# Nanobody mutants against a putative quinol monooxygenase

An aspartate, set on a β-strand between a glutamate and a valine, marked the site studied on this putative quinol monooxygenase from Bacillaceae. Nearby helices added a hydrophobic surface. All structures and outcomes were computed, with effects on binding inferred from modelled complexes rather than measured.

Target sequence: MKYGLYGKLVAAEGKRTQLAEIMTNVASFMNEVEGCELYIVNQTDEEPDAICVFEVWKDAEAHQSSLSLETTRNLIAQAKPILEDVQRIHTLETVAGKGIN

Starting nanobody: EVQLVESGGGVVQPGGSLRLSCAASGSISGLLKAAWYRQAPGKQRELVALIRYSGSTKSADSVKGRFTISRVNAKDTVYLQMNSLRPEDTALYYCYMQDAPFFDAEDYWGQGTLVTVSS

Modelled complex:
């Protein structure tokens, strides 16, 4: 069963654009991560400090393994000074979707 | 697995001081923030003080000027210095830490340390 995540990153006031730039690099890196099937970075005017991320992984082990990669550690280190909060809103069993296999 | 271990609670007279400590017993690879919360009998748990990765802090109005949160950068250890203690500060004090390994939240809570302020 595919492993889905919905999460929210809350930037420090006035820093969402900078956080979005970092997260663009994260999404680009995911093209090189085996087992990551979907990684979508979003923002909304309804929450001016928030970045919302949808993820689909082959399985939970693939997601857990990605957390130890050196590149992923470097990217979180760039973001920490401007992060206010990180929320895992849902952990999901992905049943179906267009754009995933 | 990460466990938070609090220490420094006890019984103290009004006007006294205590220093609470909280240490993580496992690896925390992406600590984003830490905080102290408290819960008095019959009340809801409330934030006392919070410290972010940047070092910036926030405190509840009821403790401003009396309590100071701090951390040691080389260790995942967080302190709460409590001065000018009042009977109203009597509560179970909980340590909280948020780890964010690669933008994924991991929240940890300690089991609490009791502070009793009585004359």
């Amino acid at each position: 069963m595919k492993y889905g995540l919905y999460g929210k990153l809350v930037a420090a006031e006035g820093k969402r654009t900078q956080l979005a730039e970092i997260m663009t690099n994260v999404a680009s890196f995911m093209n090189e991560v085996e087992g990551c099937e979907l990684y979508i970075v979003n923002q909304t005017d309804e929450e001016p400090d928030a970045i919302c991320v949808f993820e689909v992984w082959k399985d939970a082990e693939a997601h857990q393994s990605s957390l130890s990669l050196e590149t992923t550690r470097n990217l979180i280190a760039q973001a920490k000074p401007i992060l206010e909060d990180v929320q895992r809103i849902h952990t999901l069993e992905t049943v179906a979707g267009k754009g995933i296999n | 697995e990460v466990q938070l271990v609090e220490s420094g609670g006890g019984v103290v007279q009004p006007g006294g001081s205590l220093r609470l400590s909280c240490a993580a017993s496992g690896s925390i690879s992406g600590l984003l923030k830490a905080a102290w919360y408290r819960q008095a009998p019959g009340k809801q748990r409330e934030l006392v003080a919070l410290i972010r990765y940047s070092g910036s802090t926030k405190s509840a109005d009821s403790v401003k000027g009396r309590f100071t949160i701090s951390r040691v950068n080389a260790k995942d250890t967080v302190y709460l210095q409590m001065n000018s203690l009042r009977p109203e500060d009597t509560a179970l004090y909980y340590c909280y830490m948020q780890d964010a390994p690669f933008f994924d939240a991991e929240d940890y809570w300690g089991q609490g340390t009791l502070v009793t302020v009585s004359s």

Residues were numbered sequentially along each chain, without an antibody scheme. All mutations were in the nanobody, and each mutant was built on and compared with the baseline, the best design so far.

Initially, nanobody Lys33 paired with that aspartate, target Asp85, and nanobody Arg52 with target Glu84. The CDR3 residues Phe102 and Phe103 lay against the target's helices.

## 1. Positions 33, 53 and 102

The mutant carrying p.Lys33Tyr, p.Tyr53Met and p.Phe102Tyr ranked lower than the starting design. No reliable pose emerged. It removed the charge facing target Asp85, replaced the ring against target Lys80 and Pro81, and added a hydroxyl to a ring among hydrophobic residues. Any of these could have contributed.

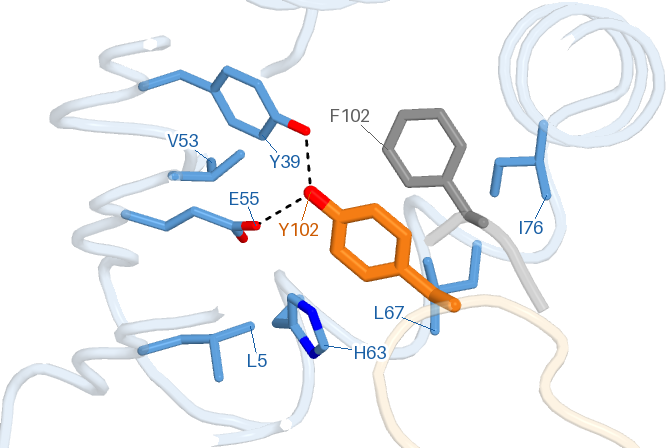
The p.Phe102Tyr site with target Tyr39, Glu55 and Leu67, showing the old side chain in gray, the new in orange and target residues in blue. Only one of the repeated predictions is pictured each time, with dashes for its possible hydrogen bonds; a bond that most other predictions lack is treated as absent in the text.

## 2. Positions 52, 101 and 105

Combining p.Arg52Ile, p.Pro101Ile and p.Ala105Ile gave a large predicted gain and a new baseline. In CDR3, Ile101 reached target Leu67 and Ile76, where proline had made no stable contact, plausibly burying more hydrophobic surface. Ile105 stayed against target Val86, and Ile52 in CDR2 still touched target Glu84 without the salt bridge. The pose also shifted, moving Phe103 toward the target's strands, so no single mutation could be credited.

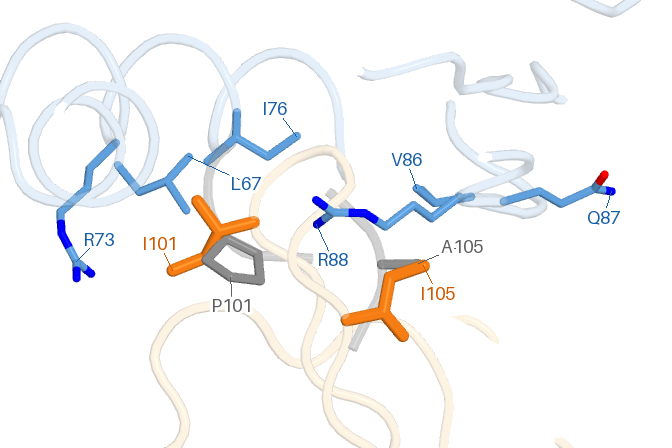
The p.Ala105Ile and p.Pro101Ile sites with target Leu67, Ile76 and Val86.

## 3. Positions 33, 52 and 56

With p.Lys33Tyr, p.Ile52Lys and p.Ser56Thr, the nanobody underperformed in silico. Lys52 restored a salt bridge to target Glu84, and Thr56 kept serine's hydrogen bond to it. Tyr33, however, lost the CDR1 contact with target Asp85, suggesting that the new charge pair did not compensate for the old.

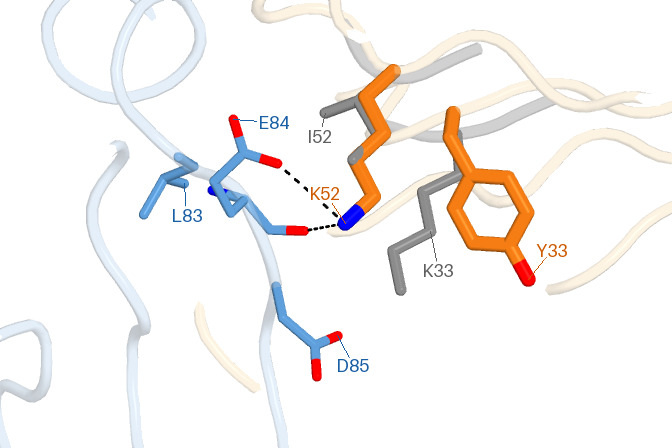
The p.Ile52Lys and p.Lys33Tyr sites beside target Glu84 and Asp85.

## 4. Positions 52, 53 and 102

A predicted loss followed p.Ile52Asn, p.Tyr53Arg and p.Phe102Tyr. Asn52 remained against target Glu84, but Arg53 only grazed target Lys80 and Pro81, where tyrosine had packed. Tyr102 hydrogen-bonded to target Tyr39 and Glu55 while leaving target Met23, Val26 and Thr72. The new polar bonds may not have repaid the lost packing.

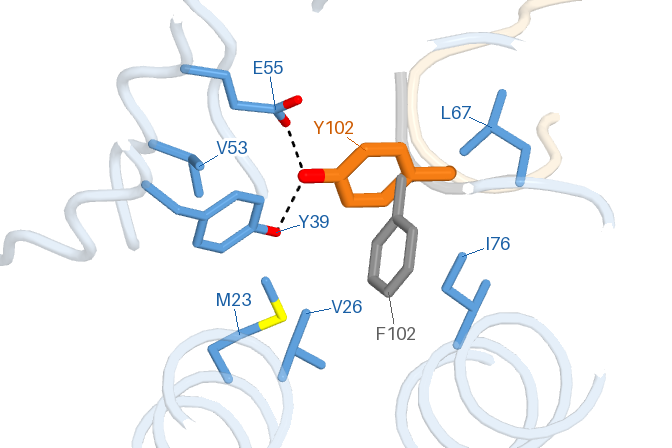
The p.Phe102Tyr site among target Met23, Val26, Tyr39 and Glu55.

## 5. Positions 100, 102 and 103

The p.Ala100Ile, p.Phe102Tyr and p.Phe103Glu mutant ranked far lower. It could not be placed with confidence. Ala100 had only brushed the target, whereas Phe103 had covered strand residues including target Leu5, Leu9 and Val53. Burying a carboxylate there would probably be costly, although the accompanying mutations prevented a firm attribution.

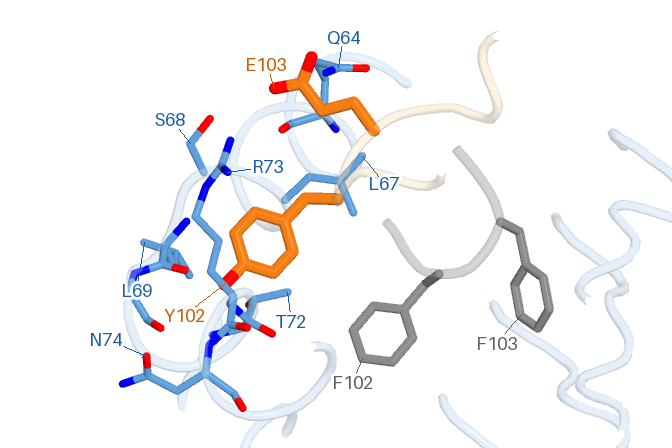
The p.Phe103Glu and p.Phe102Tyr changes laid onto the baseline pose, with target Leu67, Thr72 and Arg73.

## 6. Positions 33, 98 and 103

Together, p.Lys33Arg, p.Gln98Lys and p.Phe103Leu outperformed the baseline in silico and were carried forward. Arg33 kept the salt bridge to target Asp85 and added a hydrogen bond to the target Glu84 backbone. Lys98, replacing a glutamine that no longer held the target, paired with Asp85 and bonded to the target Val86 backbone. This concentration of positive charge plausibly suited the acidic strand.

Leu103 covered less than phenylalanine but retained target Leu5, Gly7 and the backbone hydrogen bond to target Arg88. Salt bridges also appeared from nanobody Lys58 to target Glu84 and from nanobody Asp99 to target Lys80.

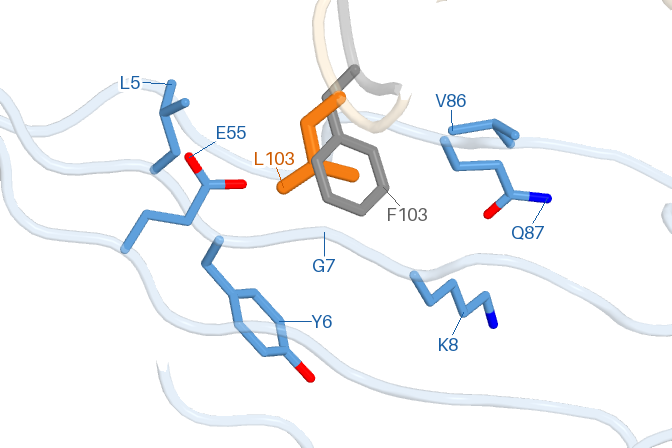
The p.Phe103Leu site with target Leu5, Gly7 and Val86.

## 7. Positions 33, 52 and 54

Introducing p.Arg33Asn, p.Ile52Leu and p.Ser54Met produced a predicted loss. Leu52 preserved contact with target Glu84, and Met54 rested on target Pro81, which serine had scarcely reached. Asn33 kept the backbone hydrogen bond but, being short and neutral, gave up target Asp85, the likeliest cost.

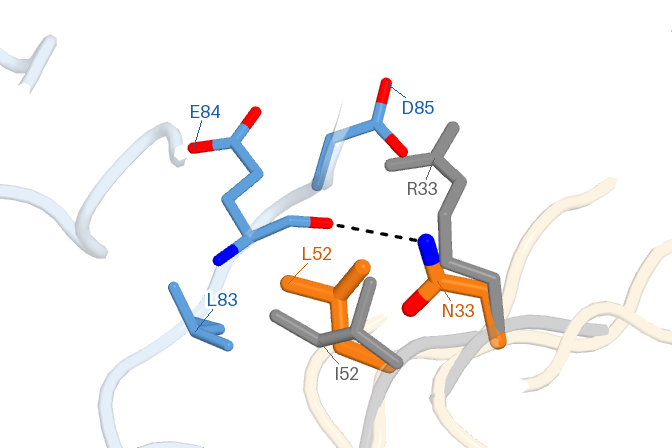
The p.Arg33Asn and p.Ile52Leu sites beside target Leu83, Glu84 and Asp85.

## 8. Positions 30, 33 and 52

The combination of p.Gly30Ser, p.Arg33Ala and p.Ile52Thr ranked below the baseline. Ser30 lost glycine's backbone hydrogen bond to target Lys80, although nanobody Leu31 supplied one instead. Thr52 still met target Glu84. Ala33 held nothing, and the salt bridges from nanobody Lys58 and Asp99 disappeared, consistent with a weakened charge network.

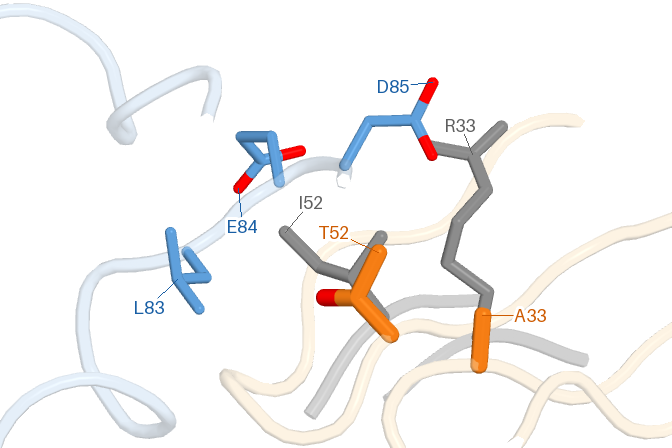
The p.Arg33Ala and p.Ile52Thr sites with target Glu84 and Asp85.

## 9. Positions 33, 54 and 103

For p.Arg33Pro, p.Ser54Thr and p.Leu103Met, the predicted loss was large. No dependable complex was obtained. Proline removed the charge facing target Asp85 and may have distorted the CDR1 backbone. The effects of Thr54 near target Pro81 and of Met103 in place of the leucine on target Leu5 could not be separated from this.

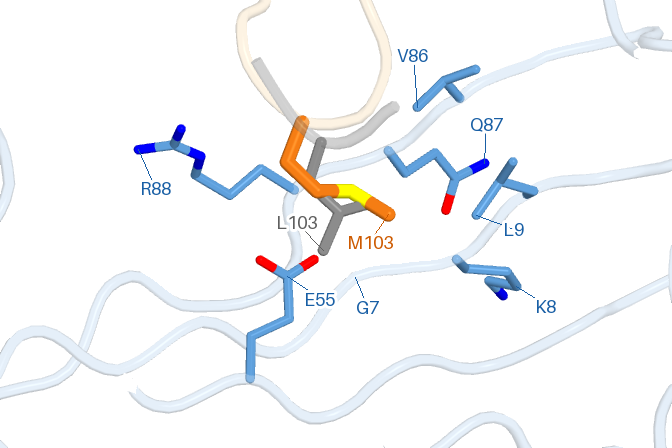
The p.Leu103Met site with target Gly7, Leu9 and Arg88.

## 10. Positions 33, 52 and 106

The mutant with p.Arg33Lys, p.Ile52Arg and p.Glu106Val underperformed in silico. Lys33 kept the salt bridge to target Asp85 but lacked arginine's packing and backbone hydrogen bond, hinting that charge alone was not enough. Arg52 paired with target Glu84 while nanobody Lys58 let go, so one salt bridge merely replaced another. Neither side chain at 106 held the target.

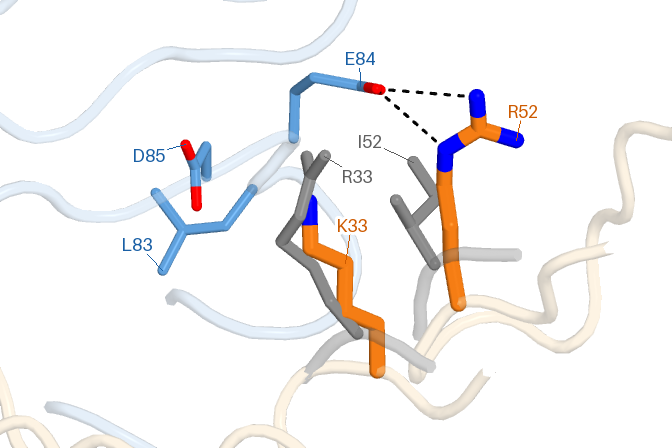
The p.Arg33Lys and p.Ile52Arg sites facing target Glu84 and Asp85.

## 11. Positions 29, 32 and 54

Substituting p.Ser29Leu, p.Leu32Glu and p.Ser54Thr sent the design far down the ranking. Its pose was unresolved. Both serines had been peripheral, whereas Leu32 had nestled against target Leu83, Asp85 and Val86. Glutamate there probably sacrificed hydrophobic contact and repelled Asp85.

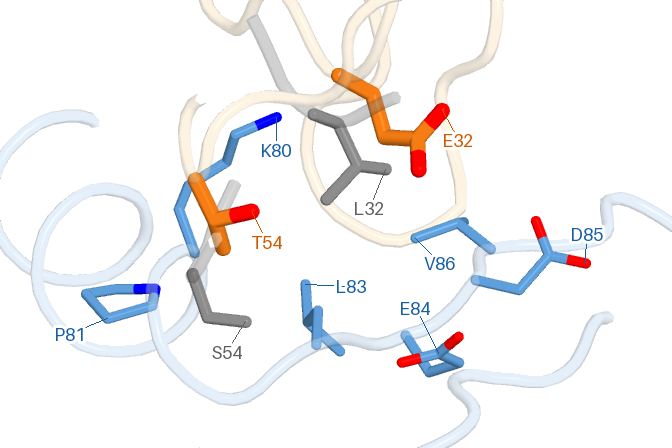
The p.Leu32Glu and p.Ser54Thr sites with target Pro81, Leu83, Asp85 and Val86.

## 12. Positions 29, 54 and 99

A large predicted loss accompanied p.Ser29Val, p.Ser54Thr and p.Asp99Leu. Again the model gave no trustworthy pose. Leucine could not reproduce the salt bridge from Asp99 to target Lys80, a residue Ser29 had only skimmed. Thr54 had also been present in mutants 9 and 11, so it remained suspect, though never tested alone.

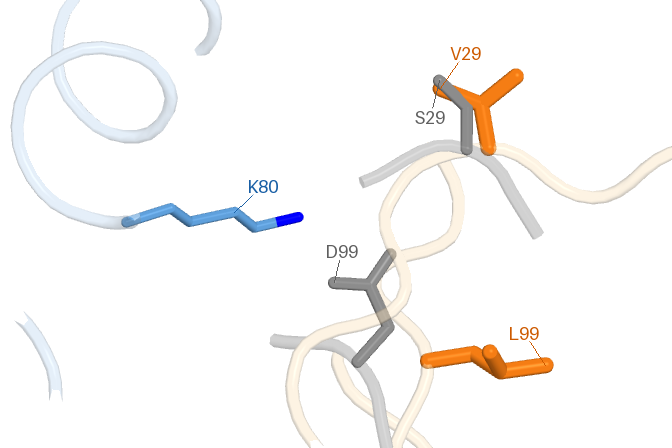
The p.Ser29Val and p.Asp99Leu changes laid onto the baseline pose near target Lys80.

## 13. Positions 33, 54 and 101

The set p.Arg33Ala, p.Ser54Leu and p.Ile101Val strongly underperformed in silico. Val101 still touched target Leu67, and Leu54 gained target Pro81. Ala33 again abandoned target Glu84 and Asp85, while nanobody Leu32 slipped from Asp85 and Leu103 from target Leu5. The contacts did not explain why the drop exceeded that of mutant 8.

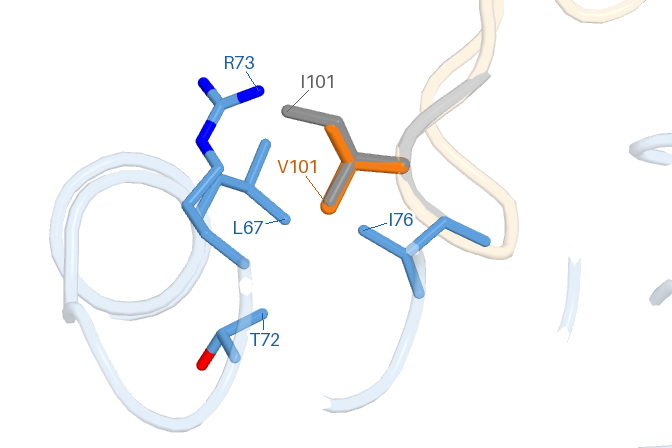
The p.Ile101Val site with target Leu67, Thr72 and Ile76.

## 14. Positions 32, 33 and 103

With p.Leu32His, p.Arg33Lys and p.Leu103Trp, the mutant ranked well below the baseline, by a large margin. No convincing pose was found. Histidine put a polar ring where leucine had met target Leu83 and Val86, and lysine removed arginine's guanidinium group. Tryptophan may have been too bulky against target Leu5 and Gly7, although phenylalanine had fitted there.

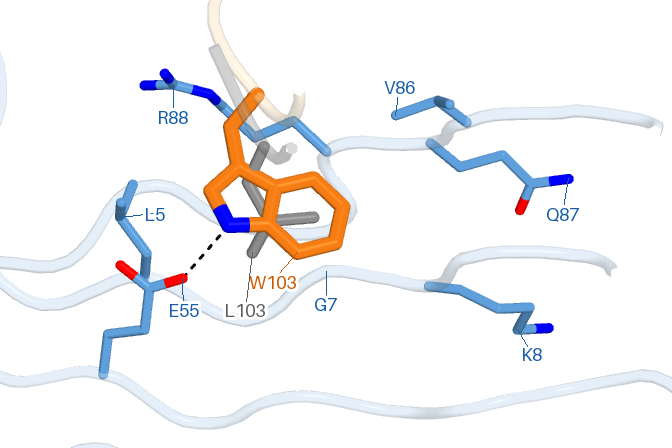
The p.Leu103Trp site with target Leu5, Gly7 and Arg88.

## 15. Positions 31, 34 and 100

The mutations p.Leu31Phe, p.Ala34Met and p.Ala100Ser yielded a predicted gain and became the baseline. Positions 31 and 34 made no lasting target contact before or after, and Ser100 sat on target Val86 as alanine had. Nanobody Ile105 even lost target Gln87 and Arg88. The contacts therefore left the gain unexplained, and better internal support for CDR1 was only a possibility.

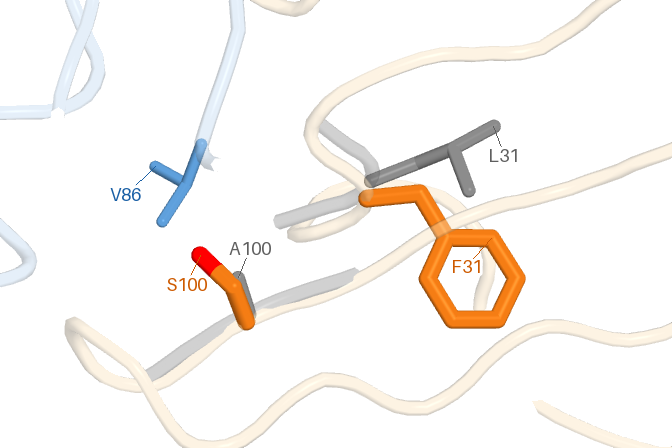
The p.Ala100Ser and p.Leu31Phe sites with target Val86.

## 16. Positions 33, 54 and 100

The p.Arg33Ser, p.Ser54Pro and p.Ser100Thr mutant showed a large predicted loss. Thr100 stayed on target Val86, Pro54 remained marginal to target Pro81, and nanobody Ile105 regained target Gln87 and Arg88. However, Ser33 lost target Glu84 and Asp85, and nanobody Leu32 left target Leu83 and Val86, suggesting that CDR1 had loosened from the strand.

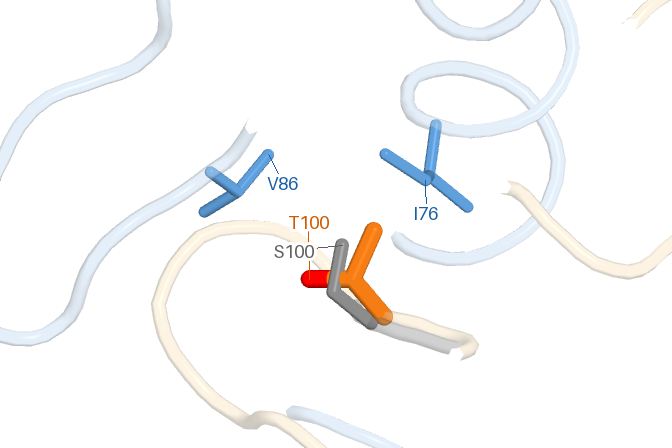
The p.Ser100Thr site with target Ile76 and Val86.

## The best design and what the predictions favored

Mutant 15, which retained the mutations of mutants 2 and 6, was best overall. It ranked far above the start, with a confidently predicted interface.

Final nanobody: EVQLVESGGGVVQPGGSLRLSCAASGSISGFLRMAWYRQAPGKQRELVALIIYSGSTKSADSVKGRFTISRVNAKDTVYLQMNSLRPEDTALYYCYMKDSIFLDIEDYWGQGTLVTVSS

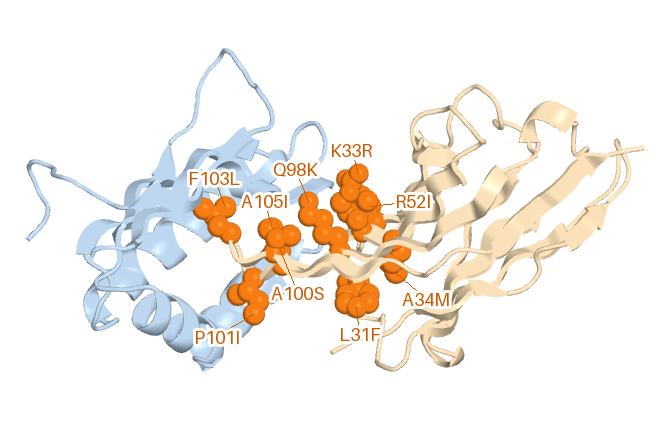
The final complex, with the target in pale blue, the nanobody in pale orange and side chains differing from the start as orange spheres.

The predictions favored positive charge along the target's acidic strand: nanobody Arg33 and Lys98 at target Asp85, and Lys58 at target Glu84. Every mutant that replaced Arg33 ranked lower. Nanobody Asp99 complemented target Lys80, which also bonded to the nanobody Gly30 backbone.

Hydrophobic side chains carried most of the remaining interface. Nanobody Leu32 and Ile105 lay on target Val86, Tyr53 on target Pro81, and Leu103 on target Leu5 and Gly7. Ile101 covered target Leu67 and Ile76, while Phe102 sat among target Leu9, Met23, Val26 and Leu75. Isoleucine was sufficient at nanobody position 52, and a small residue at 100.

The predictions disfavored neutral residues at nanobody position 33, polar or acidic ones at 32, tyrosine at 102, glutamate or tryptophan at 103, and replacement of Ser54. Because mutations were always tested in groups, each preference remained an inference.